Interviewer: The target is a GNAT family N-acetyltransferase from Traorella: MEKRILLRNMRKEDTQDLFEIFSDPQSTKYWLGRCDTMDELKRMLKVEYFSYLKRGLSPPKVIVLDKRVIGVINFNEAFDGIGRIGFILNRLYEHHGYMKEALEMFMREGFEKLGYHRIEALVFHDNEKSARTLKSVGFSYEGTMRSYLRYQGRLIDIDLFSRLRREYDEERIVG

The starting minibinder is: MRELTERGKRYIRIIRNQIEYIRKNMPELLDIVEGIEFLIDLYEEDPSDYSEEDLEEIIRYLRRLIRENE

In silico complex, binder last:
């Protein structure tokens, strides 16, 4: 199976493609923040990268299709061998399986390179697209944390998904 | 329009030297230093969102990284 995308570290030249993602209300529908200007985007990137550095997290990766950055994927929290994954895709590139491919590649990063024994994801309860994508790469639904997050004047239910290293290893042996 | 201080310029030079040292001697850490280089490139373009203390923290992080991987 040929891979259509690659994952790599961000470069300064990616900021226009990243702005297309983070300034779009539909792409950021389930994202905690939107950038209305390039200056806001650059500020967000500086703050987020520095925060990840201080917490000992790996730098975020960009998802690249044919030289265009179409998404971002990262571990936004980690402790005691557990990584929490976050991801966003440009809505213009939805429905082609690109995020599924990116997640499969990133599971290898988390389990094999970073040595996590568990990878988890927090998803807005009504975010059915992300839930289906996570299930398609082997994540299991664990439950709904009720009124977990306050966002834009509302209390939001959050679904917890996870995938375990031993499940990942078993699939590689069978597959 | 905000510009880098002389201390900020000095700290960036230190960081870029640390990055170059890691590139030459510790290729397994290239992903990390690319991320830091991205941050420094953005900061040089527009320093309004970083303080000199942030740059000092990066210097300390890279010193620790080098020490732990020697």
């Amino acid at each position: 199976m040929e891979k259509r995308i690659l994952l790599r570290n961000m470069r300064k030249e990616d900021t226009q493609d990243l702005f297309e993602i983070f300034s779009d209300p539909q792409s950021t529908k389930y994202w905690l923040g939107r950038c209305d200007t390039m200056d806001e985007l650059k500020r967000m990137l500086k703050v987020e990268y520095f925060s990840y550095l201080k917490r000992g997290l790996s730098p975020p990766k960009v998802i690249v299709l044919d030289k265009r950055v179409i998404g971002v994927i990262n571990f936004n929290e980690a402790f005691d061998g557990i990584g929490r994954i976050g991801f966003i895709l440009n809505r213009l590139y939805e429905h082609h399986g690109y995020m599924k491919e990116a997640l499969e590649m990133f599971m290898r990063e988390g389990f094999e390179k970073l040595g996590y024994h568990r990878i988890e994801a927090l998803v807005f309860h009504d975010n059915e697209k992300s839930a289906r994508t996570l299930k398609s790469v082997g994540f299991s639904y664990e439950g709904t944390m009720r009124s977990y997050l306050r966002y834009q004047g509302r209390l939001i239910d959050i679904d917890l998904f996870s995938r375990l290293r031993r499940e990942y290893d078993e699939e590689r042996i069978v597959g | 329009m905000r510009e880098l201080t002389e201390r900020g310029k000095r700290y960036i030079r230190i960081i870029r030297n640390q990055i170059e040292y890691i590139r030459k001697n510790m290729p397994e850490l290239l992903d990390i230093v690319e991320g830091i280089e991205f941050l420094i490139d953005l900061y040089e373009e527009d320093p309004s969102d970083y303080s000199e203390e942030d740059l000092e923290e990066i210097i300390r992080y890279l010193r620790r990284l080098i020490r732990e991987n020697e």

Designer: All structures and binding outcomes here are computed estimates, and none has been measured.

Interviewer: The first mutation is Y61→F, in the binder's third helix, where tyrosine rests against target L53. Is the prediction better, worse or a tie?

Designer: A tie, so the starting design remains our template, the best so far. Phenylalanine still meets L53, suggesting the hydroxyl is dispensable.

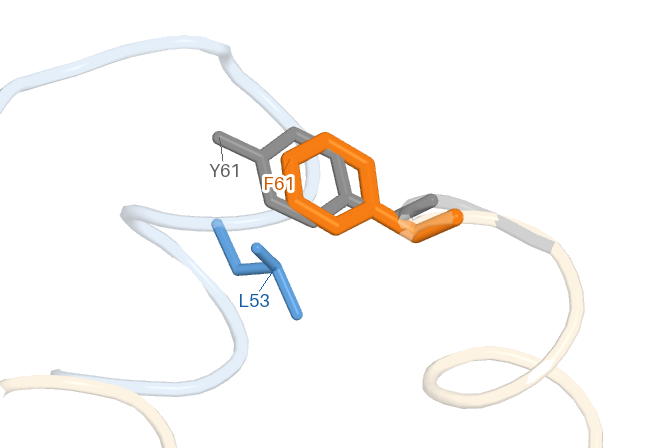
Y61→F beside target L53, with the old side chain gray, the new one orange and target residues blue. Dashes in these pictures mark polar contacts in a single prediction; the discussion ignores those that don't recur across predictions.

Interviewer: E34→D/Y61→F also shortens a second-helix glutamate that hydrogen-bonds to target N9. True or false: this favors predicted binding.

Designer: False; it is essentially unaffected. D34 touches N9 without the hydrogen bond, which therefore seems expendable.

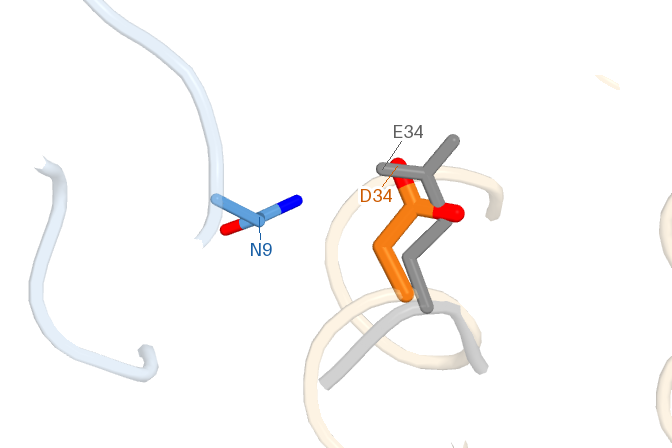
E34→D beside target N9.

Interviewer: Binder D31, in the second helix, hydrogen-bonds to target N9 and forms salt bridges with target K61 and K113. How does D31→H affect modelled affinity?

Designer: It decreases, and no reliable binding arrangement emerges. Histidine is bulkier and lacks the negative charge that probably suits those lysines.

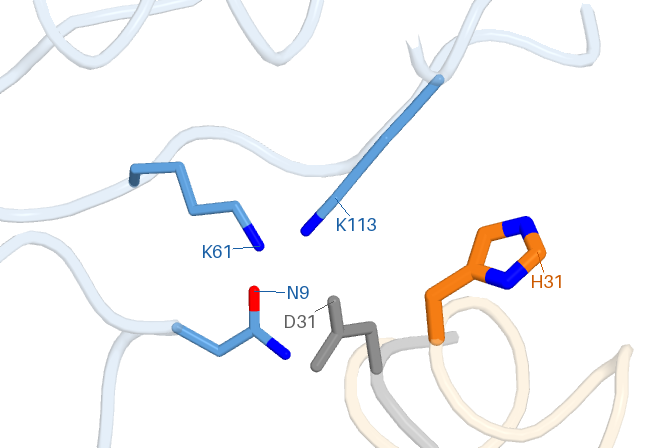
D31→H with target N9, K61 and K113.

Interviewer: Binder loop residue D49 touches target R43 and pairs with target K46. Is D49→K a predicted improvement?

Designer: No, a step backward. The salt bridge disappears and the lysine sits near positively charged R43, so repulsion likely replaces attraction.

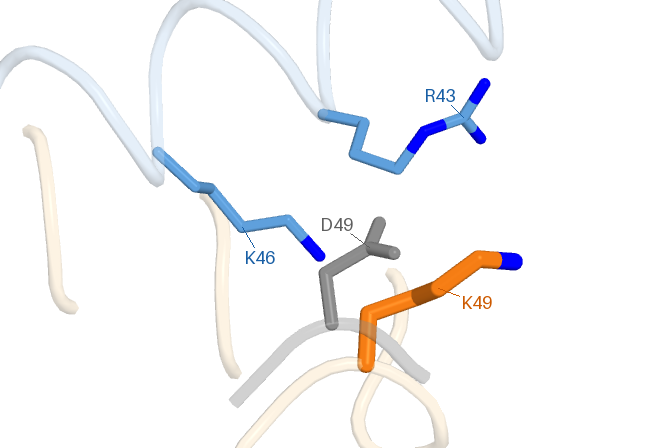
D49→K with target R43 and K46.

Interviewer: Take L39→V/E57→Y. Binder L39, in the second helix, lies against target K46, Y49 and F50, while E57, in the third, touches F50. How does it rank?

Designer: A predicted tie. Valine retains Y49 and F50, and tyrosine reaches target L53 and K54, hydrogen-bonding to the L53 backbone. Binder D31 loses its salt bridges while E34 gains one with target R11, so gains may offset losses.

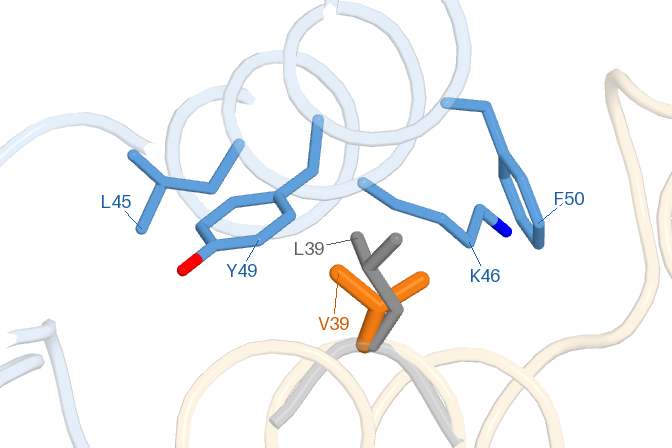
L39→V with target L45, K46, Y49 and F50.

Interviewer: In I22→V/F38→L, first-helix I22 has no lasting target contact, while second-helix F38 nestles among target M10, R11, K12, L45 and Y49. Would this favor binding?

Designer: No, predicted binding is about the same. V22 stays off the interface, and leucine keeps those neighbors except L45. A smaller hydrophobic group apparently suffices.

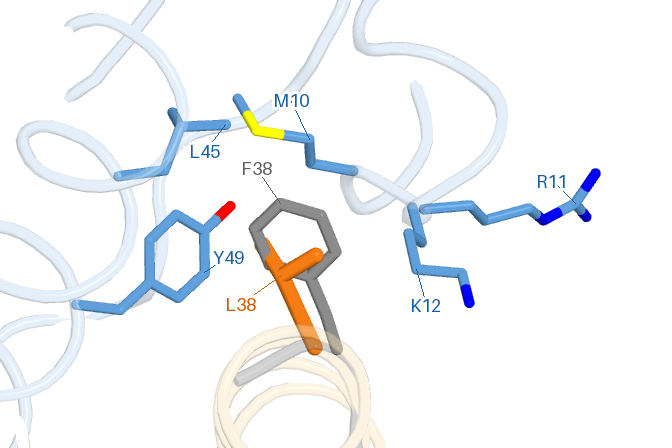
F38→L with target M10, R11, K12, L45 and Y49.

Interviewer: What does enlarging that same side chain with F38→W do to computed affinity?

Designer: Nothing discernible. Tryptophan keeps the same target neighbors except Y49. Again, binder D31 loses its salt bridges and E34 pairs with target R11. The site seems tolerant of size.

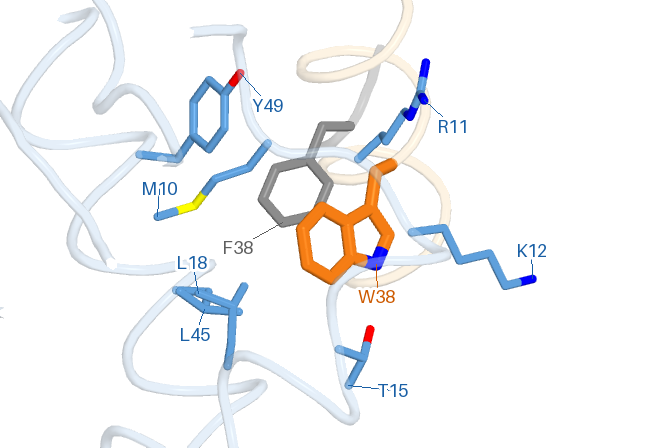
F38→W with target M10, R11, K12, L45, Y49 and nearby residues.

Interviewer: D54→M/I58→Y replaces two third-helix residues that touch target F50. Does it improve on the template?

Designer: No, it is predicted to be on par. Tyrosine keeps F50, while methionine only grazes target K46. Binder I36 and Y61 also reach F50, but extra contact there brings no evident benefit.

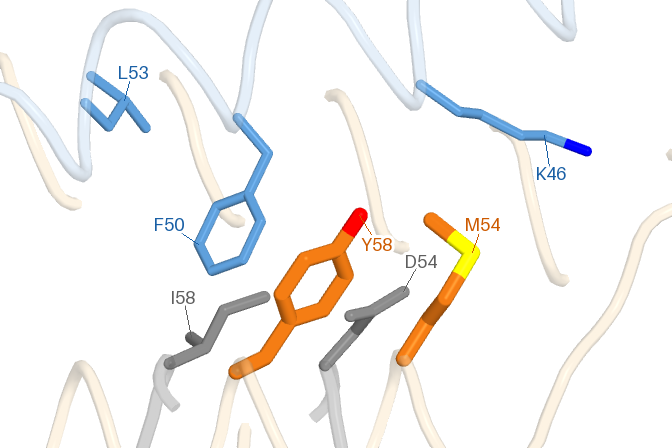
D54→M/I58→Y with target K46, F50 and L53.

Interviewer: Now L42→R/Y50→Q. Second-helix L42 leans on target K46, and loop residue Y50 touches K46 and F50, hydrogen-bonding to the K46 backbone. Better, worse or tied?

Designer: Predicted worse, with no dependable placement on the target. Arginine may be repelled by nearby lysines, and glutamine removes an aromatic ring, but I can't separate the effects.

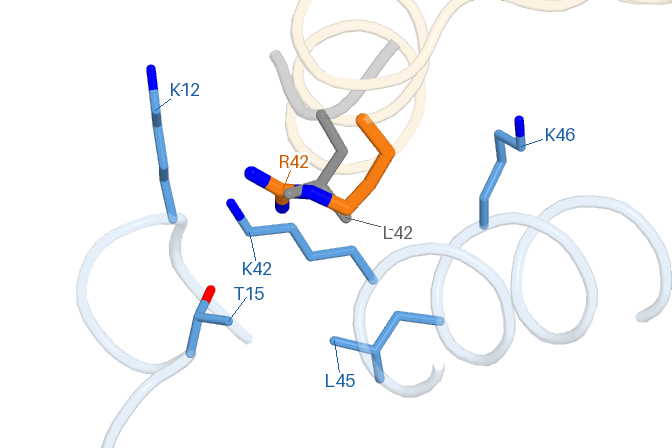
L42→R with target K12, T15, K42, L45 and K46.

Interviewer: F38→N/L39→E puts polar groups where the binder meets the target's M10, L45, Y49 and F50. True or false: the model favors this.

Designer: False; it strongly disfavors binding and finds no convincing complex. These neighbors probably form the interface's hydrophobic center, where polar groups would shed water with little in return. Either mutation, or both, could be responsible.

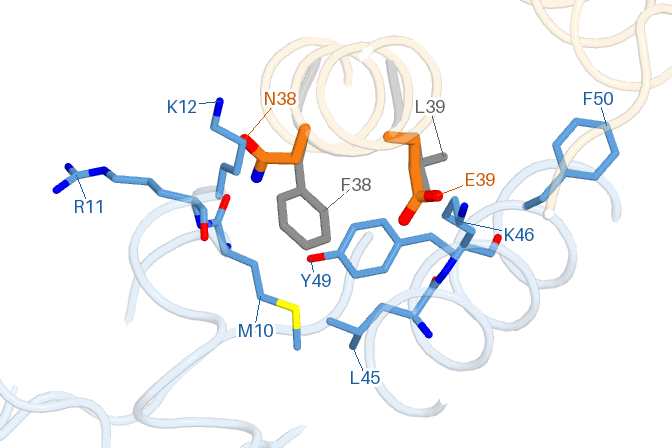
F38→N/L39→E overlaid on the template's pose, with target residues including M10, L45, Y49 and F50.

Interviewer: E57→Q neutralizes a binder residue touching target F50. What happens to expected affinity?

Designer: There is no clear change. Glutamine merely brushes target K54, and binder L42 adds contact with target K42 and L45. The charge at 57 seems unnecessary in this template.

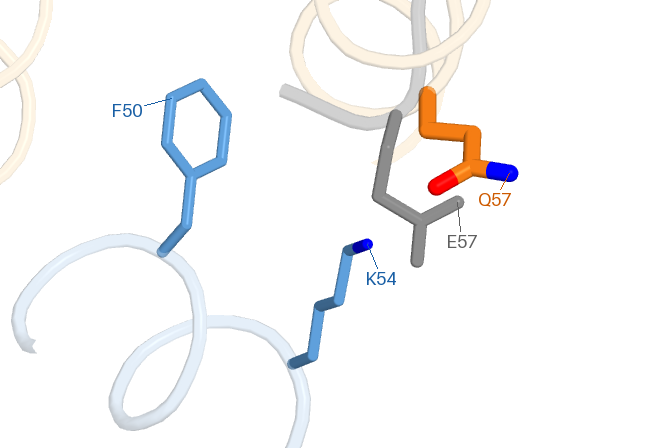
E57→Q with target F50 and K54.

Interviewer: F38→W/L39→Q revisits tryptophan and replaces the leucine facing target K46, Y49 and F50. Is that an improvement?

Designer: No, a predicted step backward, without a trustworthy bound structure. Since F38→W alone ties, glutamine is the likely cause. Position 39 appears to need a nonpolar side chain against those aromatic rings.

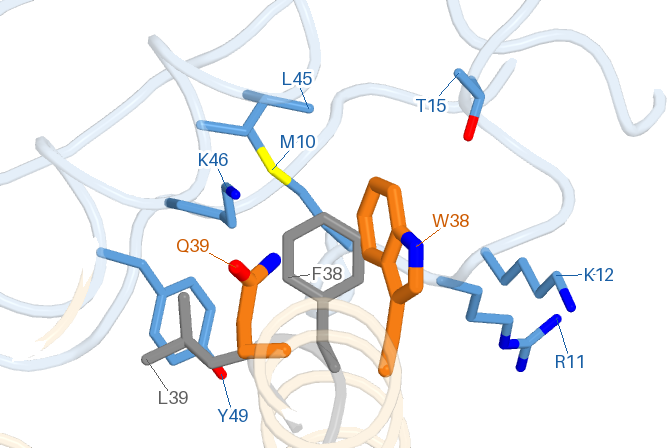
F38→W/L39→Q with target residues including M10, L45, K46 and Y49.

Interviewer: For P47→A/D54→K, the binder's loop proline has no stable target contact, and D54 touches target F50. What's the verdict?

Designer: Predicted better, and this becomes the template. A47 stays clear of the target and the new lysine contacts F50. Binder L42 gains target L45, and binder Y43 gains target K46. The loop may settle differently, or lysine's long carbon chain may suit F50, but neither mutation is isolated.

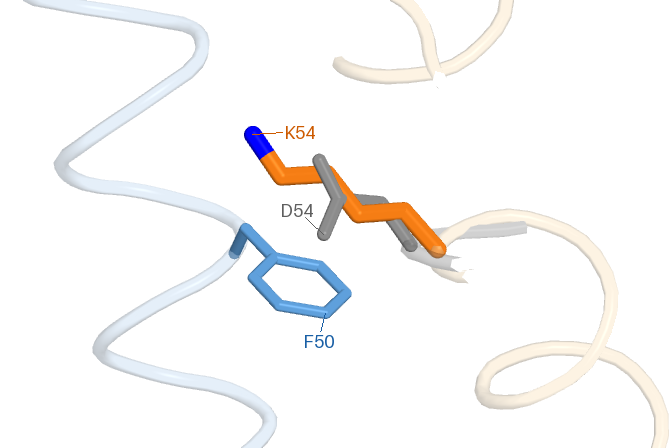
D54→K beside target F50.

Interviewer: E34→N/F38→Y changes a hydrogen-bond partner of target N9 and adds a hydroxyl to the ring near target M10 and L45. Would that favor binding?

Designer: No, it is predicted to disfavor it. N34 leaves N9 and only skims target M10 and R11. Y38 hydrogen-bonds to target T15 but loses Y49, and binder D31 loses target K113. Similar losses are tolerated with F38→W, so contacts don't fully explain this.

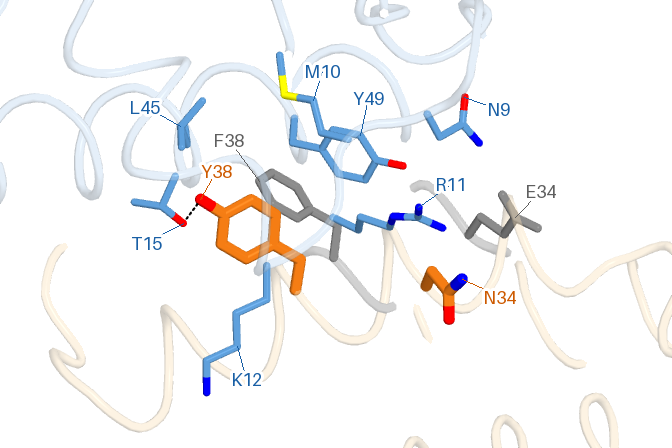
E34→N/F38→Y with target residues including N9, M10, R11, T15 and Y49.

Interviewer: D31→N/F38→Y combines that tyrosine with neutralizing the aspartate paired with target K61 and K113. How does modelled affinity respond?

Designer: It falls sharply. Y38 keeps phenylalanine's neighbors, and N31 hydrogen-bonds to target N9, S58 and K61 without salt bridges. Losing the charge may hurt, as with D31→H, though some tied designs also lack those bridges. The tyrosine hydroxyl could contribute too.

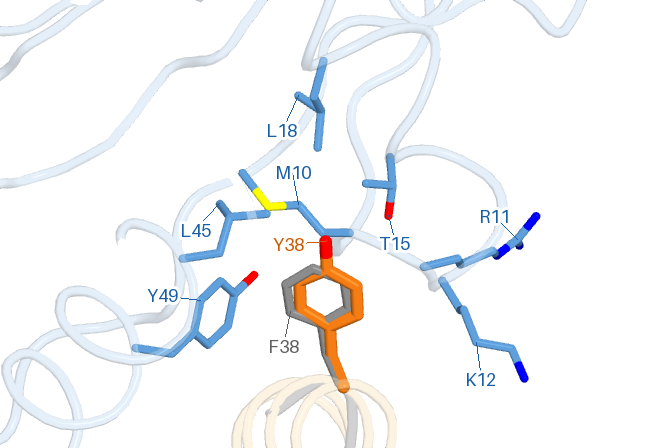
F38→Y with target M10, R11, K12, L45, Y49 and nearby residues.

Interviewer: Binder L30, in the second helix, only grazes target N9. Is L30→I an improvement?

Designer: Yes, a predicted improvement, and it joins the template. Isoleucine is just as peripheral, although binder L42 now reaches target K12. The contacts offer no clear explanation.

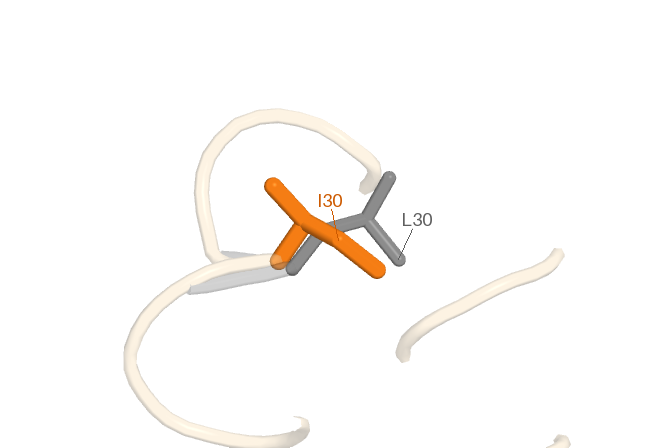
L30→I, with no target residue close enough to be drawn.

Interviewer: In Y43→W/Y50→T, second-helix Y43 rests on target K46, while loop residue Y50 has no persistent contact in this template. Better, worse or a tie?

Designer: Predicted better, and both mutations are kept. Tryptophan spans target K46 and F50, while threonine stays off the interface. The broader ring plausibly covers more nonpolar surface, though threonine might help through the loop.

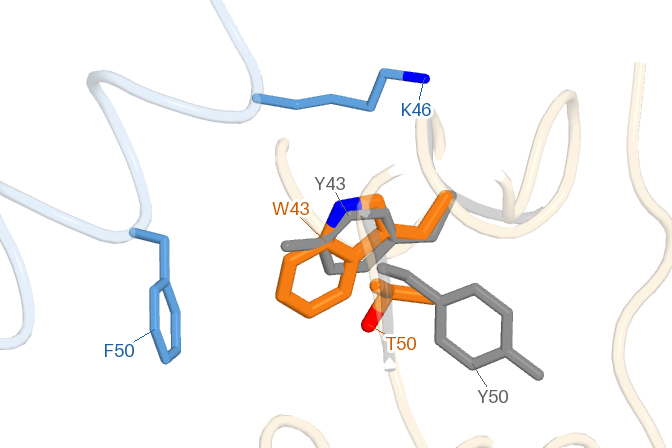
Y43→W/Y50→T with target K46 and F50.

Interviewer: Which design is best overall?

Designer: That one, carrying L30→I/Y43→W/P47→A/Y50→T/D54→K. It has a confidently modelled interface and is predicted to bind far better than the start: MRELTERGKRYIRIIRNQIEYIRKNMPELIDIVEGIEFLIDLWEEDASDTSEEKLEEIIRYLRRLIRENE

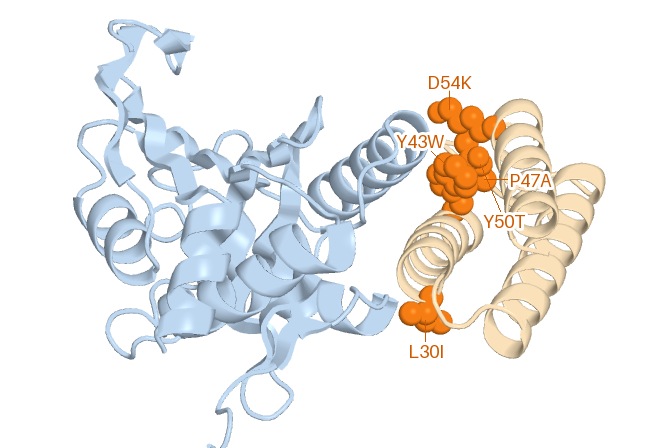
The final complex, with the target pale blue, the binder pale orange and side chains that differ from the start as orange spheres.

Interviewer: What does this target want from a binder?

Designer: The predictions favor a hydrophobic center on the binder's second helix. Position 38, against target M10, L45 and Y49, accepts phenylalanine, leucine or tryptophan. Position 39, against Y49 and F50, accepts leucine or valine. Binder L42 and W43 extend the contact over target K46, while I36, I58 and Y61 cover target L53.

Around that center, they favor acids facing the target's positive charges: binder D31 near K61 and K113, and D49 near R43 and K46. Binder E45 and D46 also form salt bridges, though their importance is untested. The best design pairs A47 with K54 and W43 with T50, and includes I30, so positions with little target contact deserve attention too.

The predictions argue against a polar residue at 39, histidine at 31 and lysine at 49. Asparagine at 31, 34 or 38, tyrosine at 38, arginine at 42 and glutamine at 50 are also suspect, though each appears only in a combination that fares worse.